Client: The target is a lipoyl-binding domain-containing protein from Actinomycetota.

Target sequence: MTEALIDHGEGLVVPERMIVSPSVGTFRPVDLGEGSHVTRGQTVGMLDGPGTSTPVESPFAGRLVGMLAHPGERIREGQPIAWLRV

Starting minibinder: NPVENEILTPEQEKMIRELREMIRLAREGKASEYEIWQLLRRVQDEGGSLKADQLAGELMRIYREMRRQ

Modelled complex:
Amino acid sequence: MTEALIDHGEGLVVPERMIVSPSVGTFRPVDLGEGSHVTRGQTVGMLDGPGTSTPVESPFAGRLVGMLAHPGERIREGQPIAWLRV
Amino acid sequence: NPVENEILTPEQEKMIRELREMIRLAREGKASEYEIWQLLRRVQDEGGSLKADQLAGELMRIYREMRRQ
Repeated sequence: MTEALIDHGEGLVVPERMIVSPSVGTFRPVDLGEGSHVTRGQTVGMLDGPGTSTPVESPFAGRLVGMLAHPGERIREGQPIAWLRV
Repeated sequence: NPVENEILTPEQEKMIRELREMIRLAREGKASEYEIWQLLRRVQDEGGSLKADQLAGELMRIYREMRRQ
């Protein structure tokens, strides 16, 4: 079954935004699937470090296109974590 | 149908080639991903038109595919 989402003459591209990491750490995702609704302020994963655990919170409300960080990946500040359609 | 198959300008195609080269160099250990993140961030920050948003989506799709490896 094929869904056609072509809308002639309008161009239905919605803005997409990256959630980037606020700090370094080892990434531990929450249980979110592609297409899940994300609210502003919602945690999409954790950054684990020595004696610390920092949430990665979405500054946007939108739909999750996909995770860019992998579970267990070492993350640097500013690294893209997730990709939303807002 | 060139409109449906070719939504990118020559400048946008150049940016896609730049991203793919940065990815290749990063995979070979010859560059870090930092420059890739800066490119993606710049395109996101320069959005607000249909064409800019289309480019951002295309670059993010390419980056996402690289990350799936």

Consultant: Every structure and outcome here is a computed prediction, with no measurement of binding behind it.

Client: The first round is R61W. The binder's R61 rests against the target's W83. What does tryptophan do there?

Consultant: It is predicted to be harmless, leaving the design about level. W61 also meets W83, and its ring finds no new partner. R61 stays.

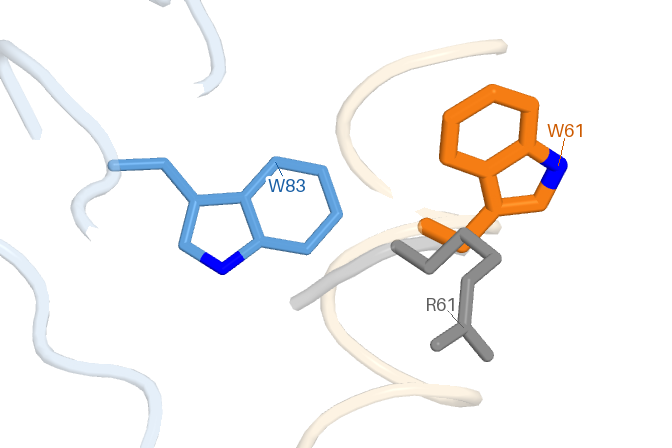
R61W beside the target's W83, with the old side chain gray, the new one orange and the target blue. Each close-up shows one of several predicted models, with close polar atoms joined by dashes; the description keeps to bonds found in a majority of the models.

Client: And R64M? The arginine forms a salt bridge with the target's E34, hydrogen-bonds to the V65 backbone and touches V65, L68 and W83.

Consultant: This is predicted to be helpful, so it enters the parent sequence, the running best on which each round builds. Methionine gives up both polar bonds and lies against the target's V65, G66 and L68. That largely nonpolar patch probably prefers an uncharged side chain.

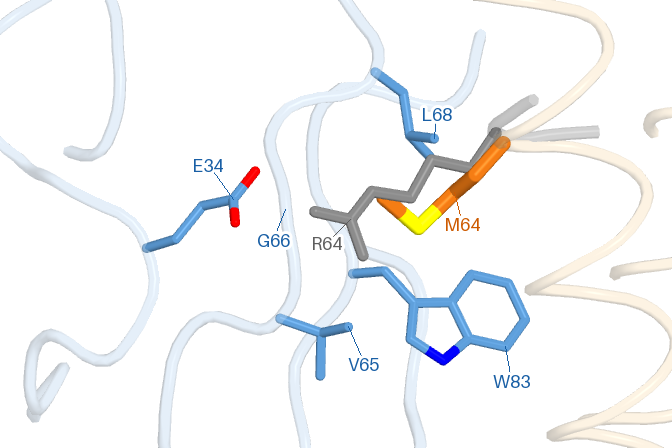
R64M among the target's E34, V65, G66, L68 and W83.

Client: What about Q44I? The glutamine contacts the target's R17 and M18 and hydrogen-bonds to the M18 backbone.

Consultant: It is predicted to be very harmful. The binder can no longer be placed reliably on the target, perhaps because the branched, nonpolar side chain cannot supply that hydrogen bond.

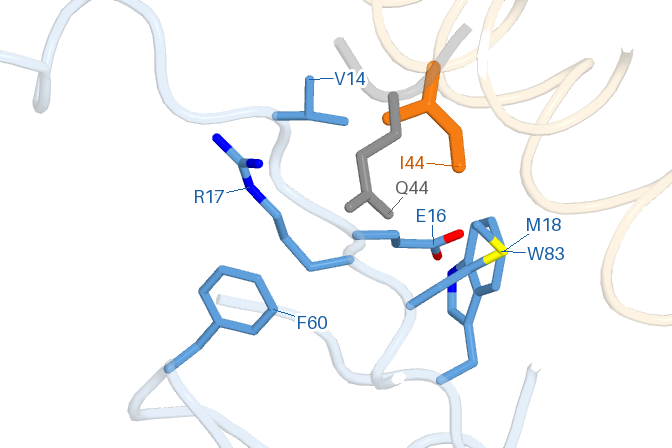
Q44I laid onto the parent's pose, near the target's R17, M18 and W83.

Client: Y63R replaces a tyrosine lying against the target's L68 and P80. How does it fare?

Consultant: The prediction is harmful. Arginine keeps L68 but misses P80, and the binder's R67 loses its bond to the target's H70. A broad ring probably covers this nonpolar surface better.

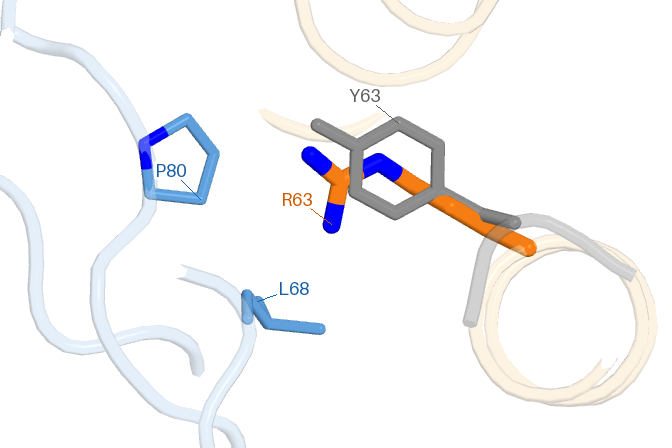
Y63R with the target's L68 and P80.

Client: R41E reverses a charge where the binder touches the target's M18. What follows?

Consultant: It is predicted to be harmful. Glutamate only grazes the target's M18 and G78, so it may simply lack arginine's reach.

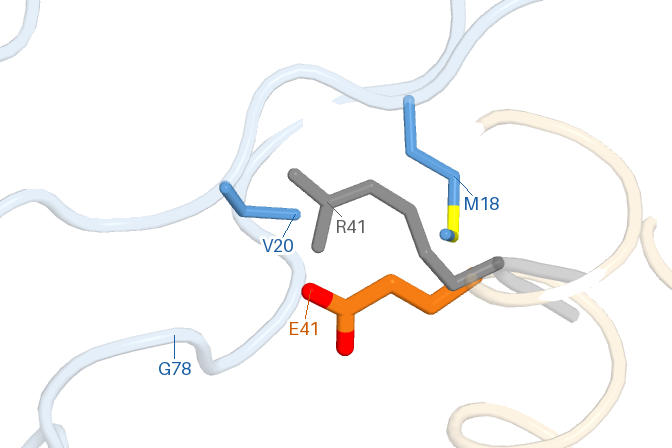
R41E near the target's M18, V20 and G78.

Client: The binder's L40 also sits on the target's M18. What does L40H do?

Consultant: The predicted effect is harmful. Histidine still meets M18, but the binder shifts and its W37 leaves the target's R76. A polar ring likely fits against methionine less well than leucine does.

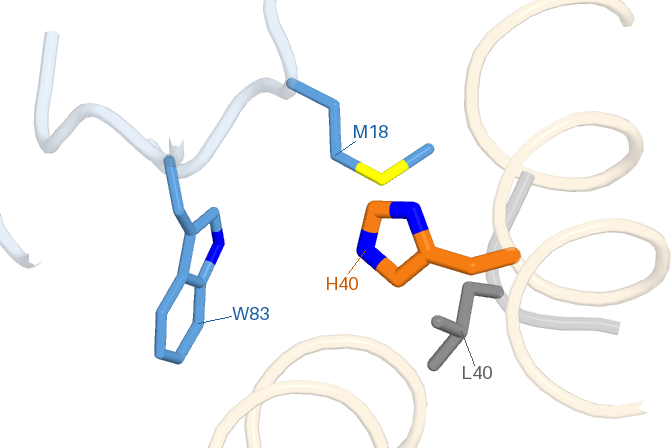
L40H beside the target's M18 and W83.

Client: And M60S, where the methionine leans on the target's W83?

Consultant: That substitution is predicted to be very harmful. Serine still touches W83, so the contacts alone don't explain it. Losing nonpolar bulk may leave the interface poorly filled.

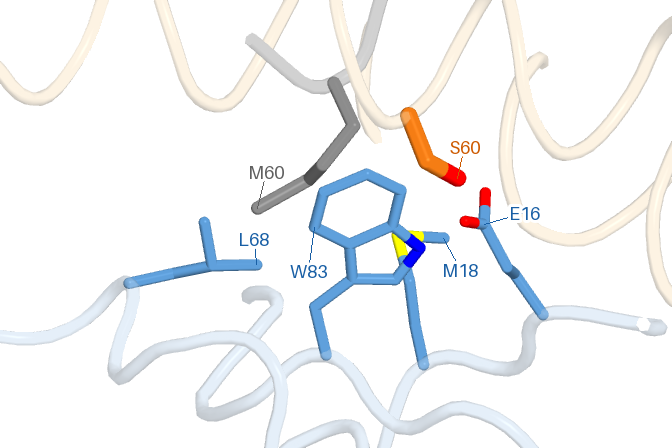
M60S among the target's E16, M18, L68 and W83.

Client: G57R puts a long side chain where glycine hardly reaches the target's E16. What happens?

Consultant: It is predicted to be helpful and joins R64M in the parent sequence. Arginine lies along E16 and forms a salt bridge with it. It also presses close to the target's positive R85, but the attraction apparently outweighs that repulsion. Replacing glycine may steady the helix too.

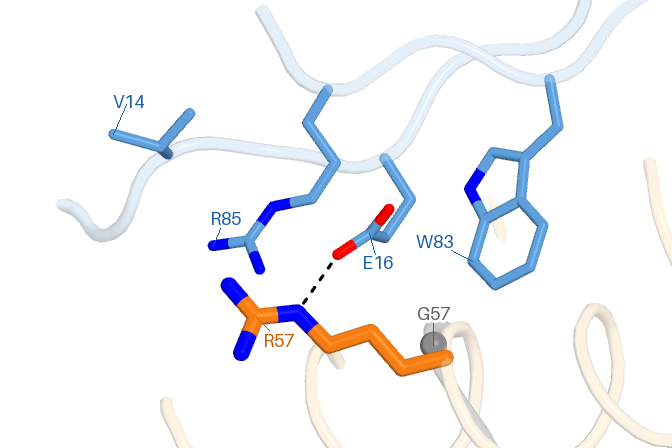
G57R with the target's V14, E16, W83 and R85.

Client: What of R67W? The arginine pairs with the target's E73, hydrogen-bonds to the L68 backbone and bonds to H70 through its own backbone.

Consultant: The predictions make it very harmful. Tryptophan finds no lasting contact, and the binder moves. This site seems to need arginine's charge and hydrogen bonding.

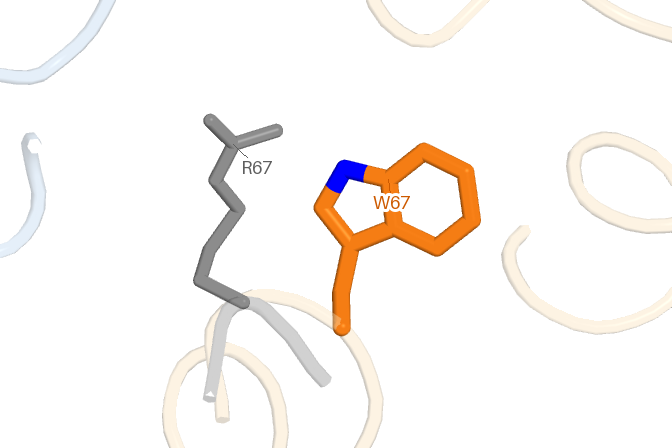
R67W with the old binder laid onto the new pose and no target residue near enough to draw.

Client: In the parent sequence, D53 touches the target's V13. How does D53Q compare?

Consultant: It is predicted to be helpful and is carried forward. Glutamine hydrogen-bonds to the V13 backbone and nestles against the target's L12 and V14. Its longer, neutral side chain can both donate and accept hydrogen bonds, which probably suits this loop. Elsewhere, the binder's Y34, W37 and R41 gain contacts, while R57, M60 and Y63 lose some.

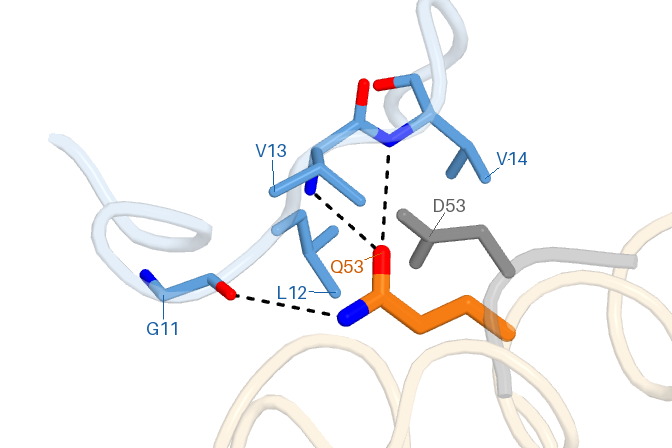
D53Q along the target's G11, L12, V13 and V14.

Client: The binder's M64 now touches the target's V65, L68 and W83. What about M64K?

Consultant: Lysine is predicted to be harmful. It reaches the same residues, but the binder shifts and sheds contacts elsewhere. Together with R64M, this suggests the patch disfavors a positive charge.

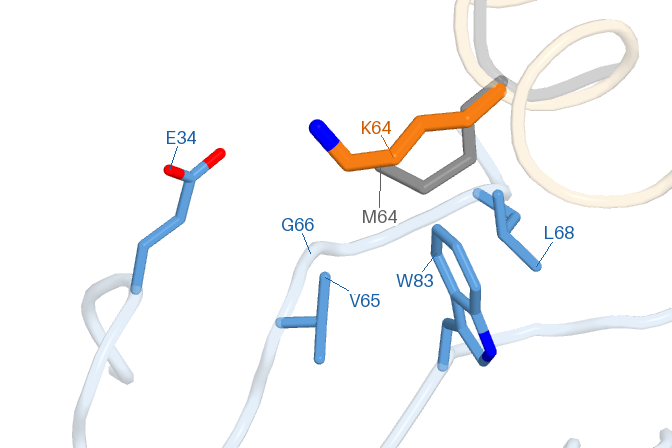
M64K with the old binder laid onto the new pose, near the target's E34, V65, L68 and W83.

Client: And Y63N? At this point the tyrosine contacts only the target's L68.

Consultant: This round is predicted to be very harmful. Asparagine scarcely brushes L68, and the binder's W37 and Q53 lose contacts. As with arginine, a polar side chain seems a poor stand-in for the ring.

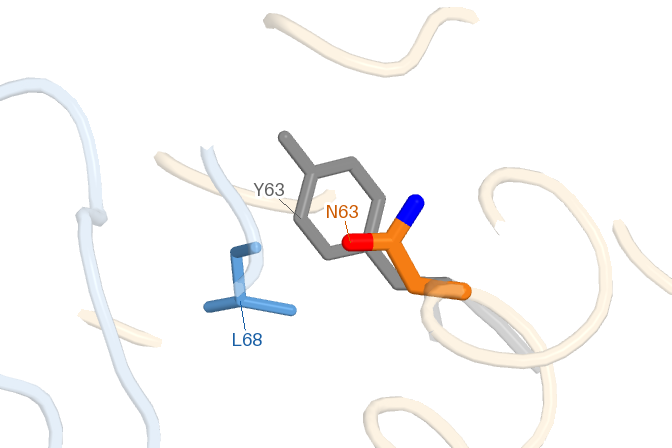
Y63N beside the target's L68.

Client: Q44N shortens the amide side chain that touches the target's R17 and M18 and bonds to the M18 backbone. What is the result?

Consultant: It is predicted to be very harmful. Asparagine keeps the bond and the M18 contact, but loses R17, and the binder is displaced. Making that bond with a shorter arm may pull the rest out of position.

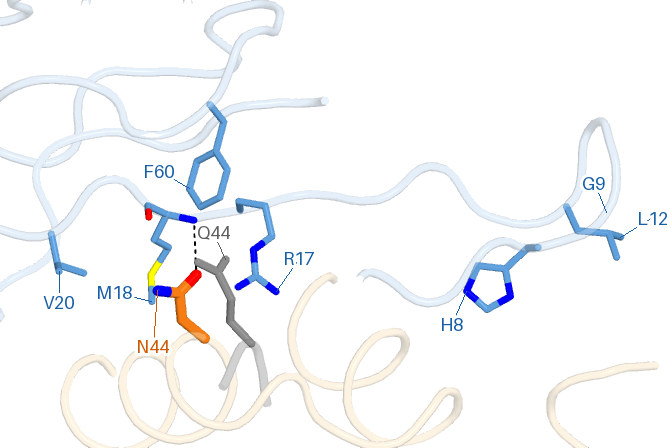
Q44N near the target's L12, R17, M18 and V20.

Client: V43L changes a binder residue with no consistent target contact. Does it matter?

Consultant: The predicted effect is very harmful. Leucine makes no stable contact either, yet the binder's Q53 and R57 lose packing against the target's L12 to V14 loop. The cause looks indirect, perhaps extra bulk disturbing the binder's helices.

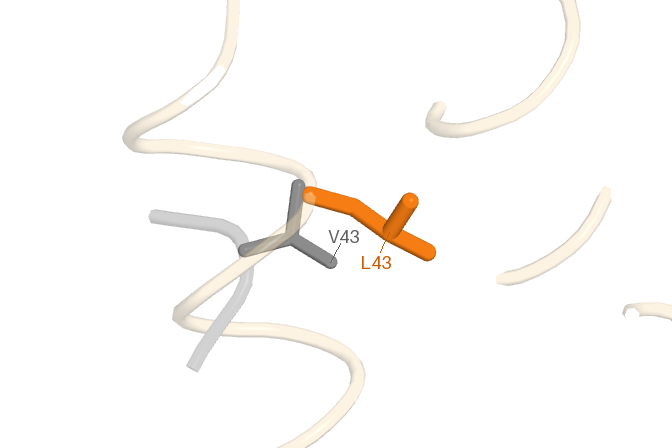
V43L, with no target residue near enough to draw.

Client: The binder's W37 spreads across the target's R76, G78, Q79 and P80. What does W37L do?

Consultant: It is predicted to be very harmful, and no dependable arrangement of the complex emerges. Leucine is nonpolar but probably too small to cover that loop.

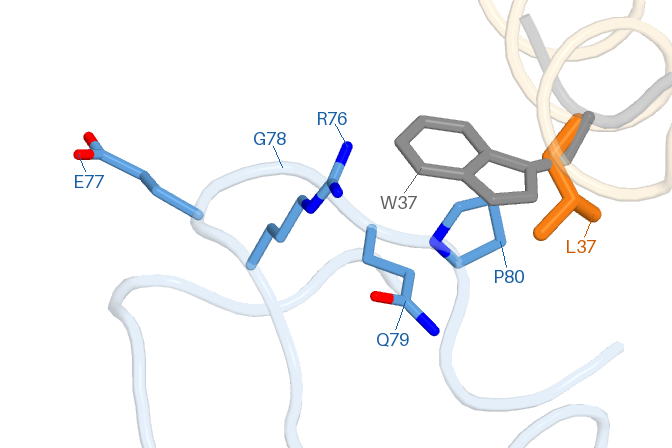
W37L at the target's loop from R76 to P80.

Client: How about Q44M, again replacing the glutamine that meets the target's R17 and bonds to the M18 backbone?

Consultant: Methionine is predicted to be very harmful. It touches the target's M18 and W83, but lacks both the hydrogen bond and the R17 contact. The substitutions here suggest that glutamine's amide and its length both matter.

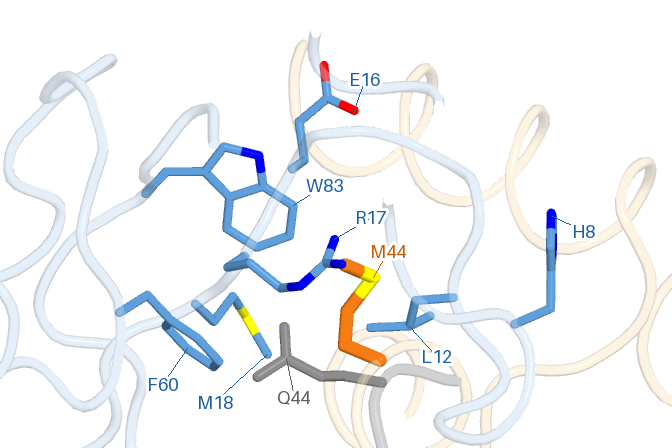
Q44M near the target's R17, M18 and W83.

Client: W37H puts a different aromatic ring where tryptophan covers the target's R76, G78, Q79 and P80. How does that fare?

Consultant: The prediction is very harmful. Histidine retains Q79 and P80 but misses R76 and G78. Like leucine, it appears to lack tryptophan's breadth.

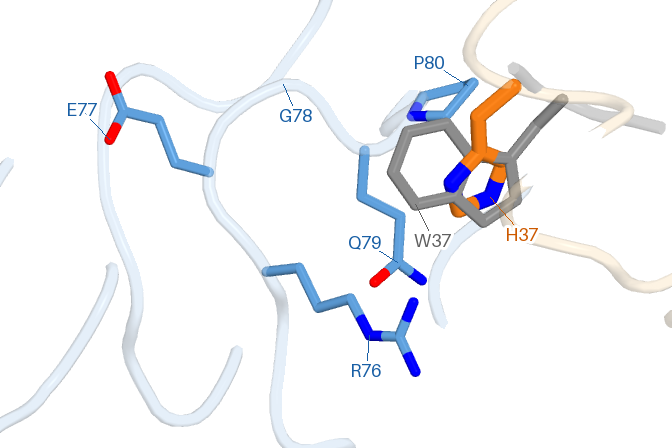
W37H at the target's loop from R76 to P80.

Client: Which design is best overall?

Consultant: The one combining R64M, G57R and D53Q. It is predicted to be far better than the start, with a confidently modelled interface.

Final sequence: NPVENEILTPEQEKMIRELREMIRLAREGKASEYEIWQLLRRVQDEGGSLKAQQLARELMRIYMEMRRQ

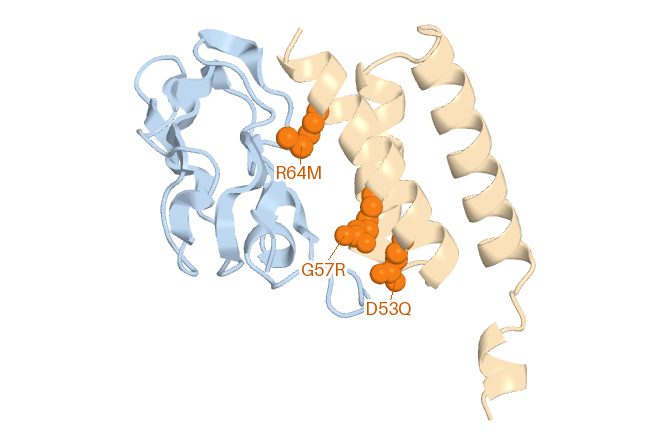
The final complex, with the target pale blue, the binder pale orange and the side chains from D53Q, G57R and R64M as orange spheres.

Client: So what does this target want from a binder?

Consultant: The predictions favor two helices that combine nonpolar packing with well-placed polar bonds. For packing, the binder's W37 spans the target's R76 to P80 loop. Its nonpolar L40, M60 and M64 and aromatic Y63 cover the surface formed by the target's M18, V65, L68 and W83.

For polar bonds, they favor glutamine at binder positions 44 and 53, reaching the target's backbone at M18 and V13. Arginine suits binder positions 41, 57 and 67, where it engages the target's G78 backbone, E16 and E73, respectively.

On the binder, position 61 tolerates tryptophan. The predictions argue against smaller side chains at 37 and 60, losing the ring at 63, histidine at 40, glutamate at 41, a positive charge at 64 and tryptophan at 67. They also disfavor Q44N and V43L, where a difference of a single carbon carries a large predicted cost.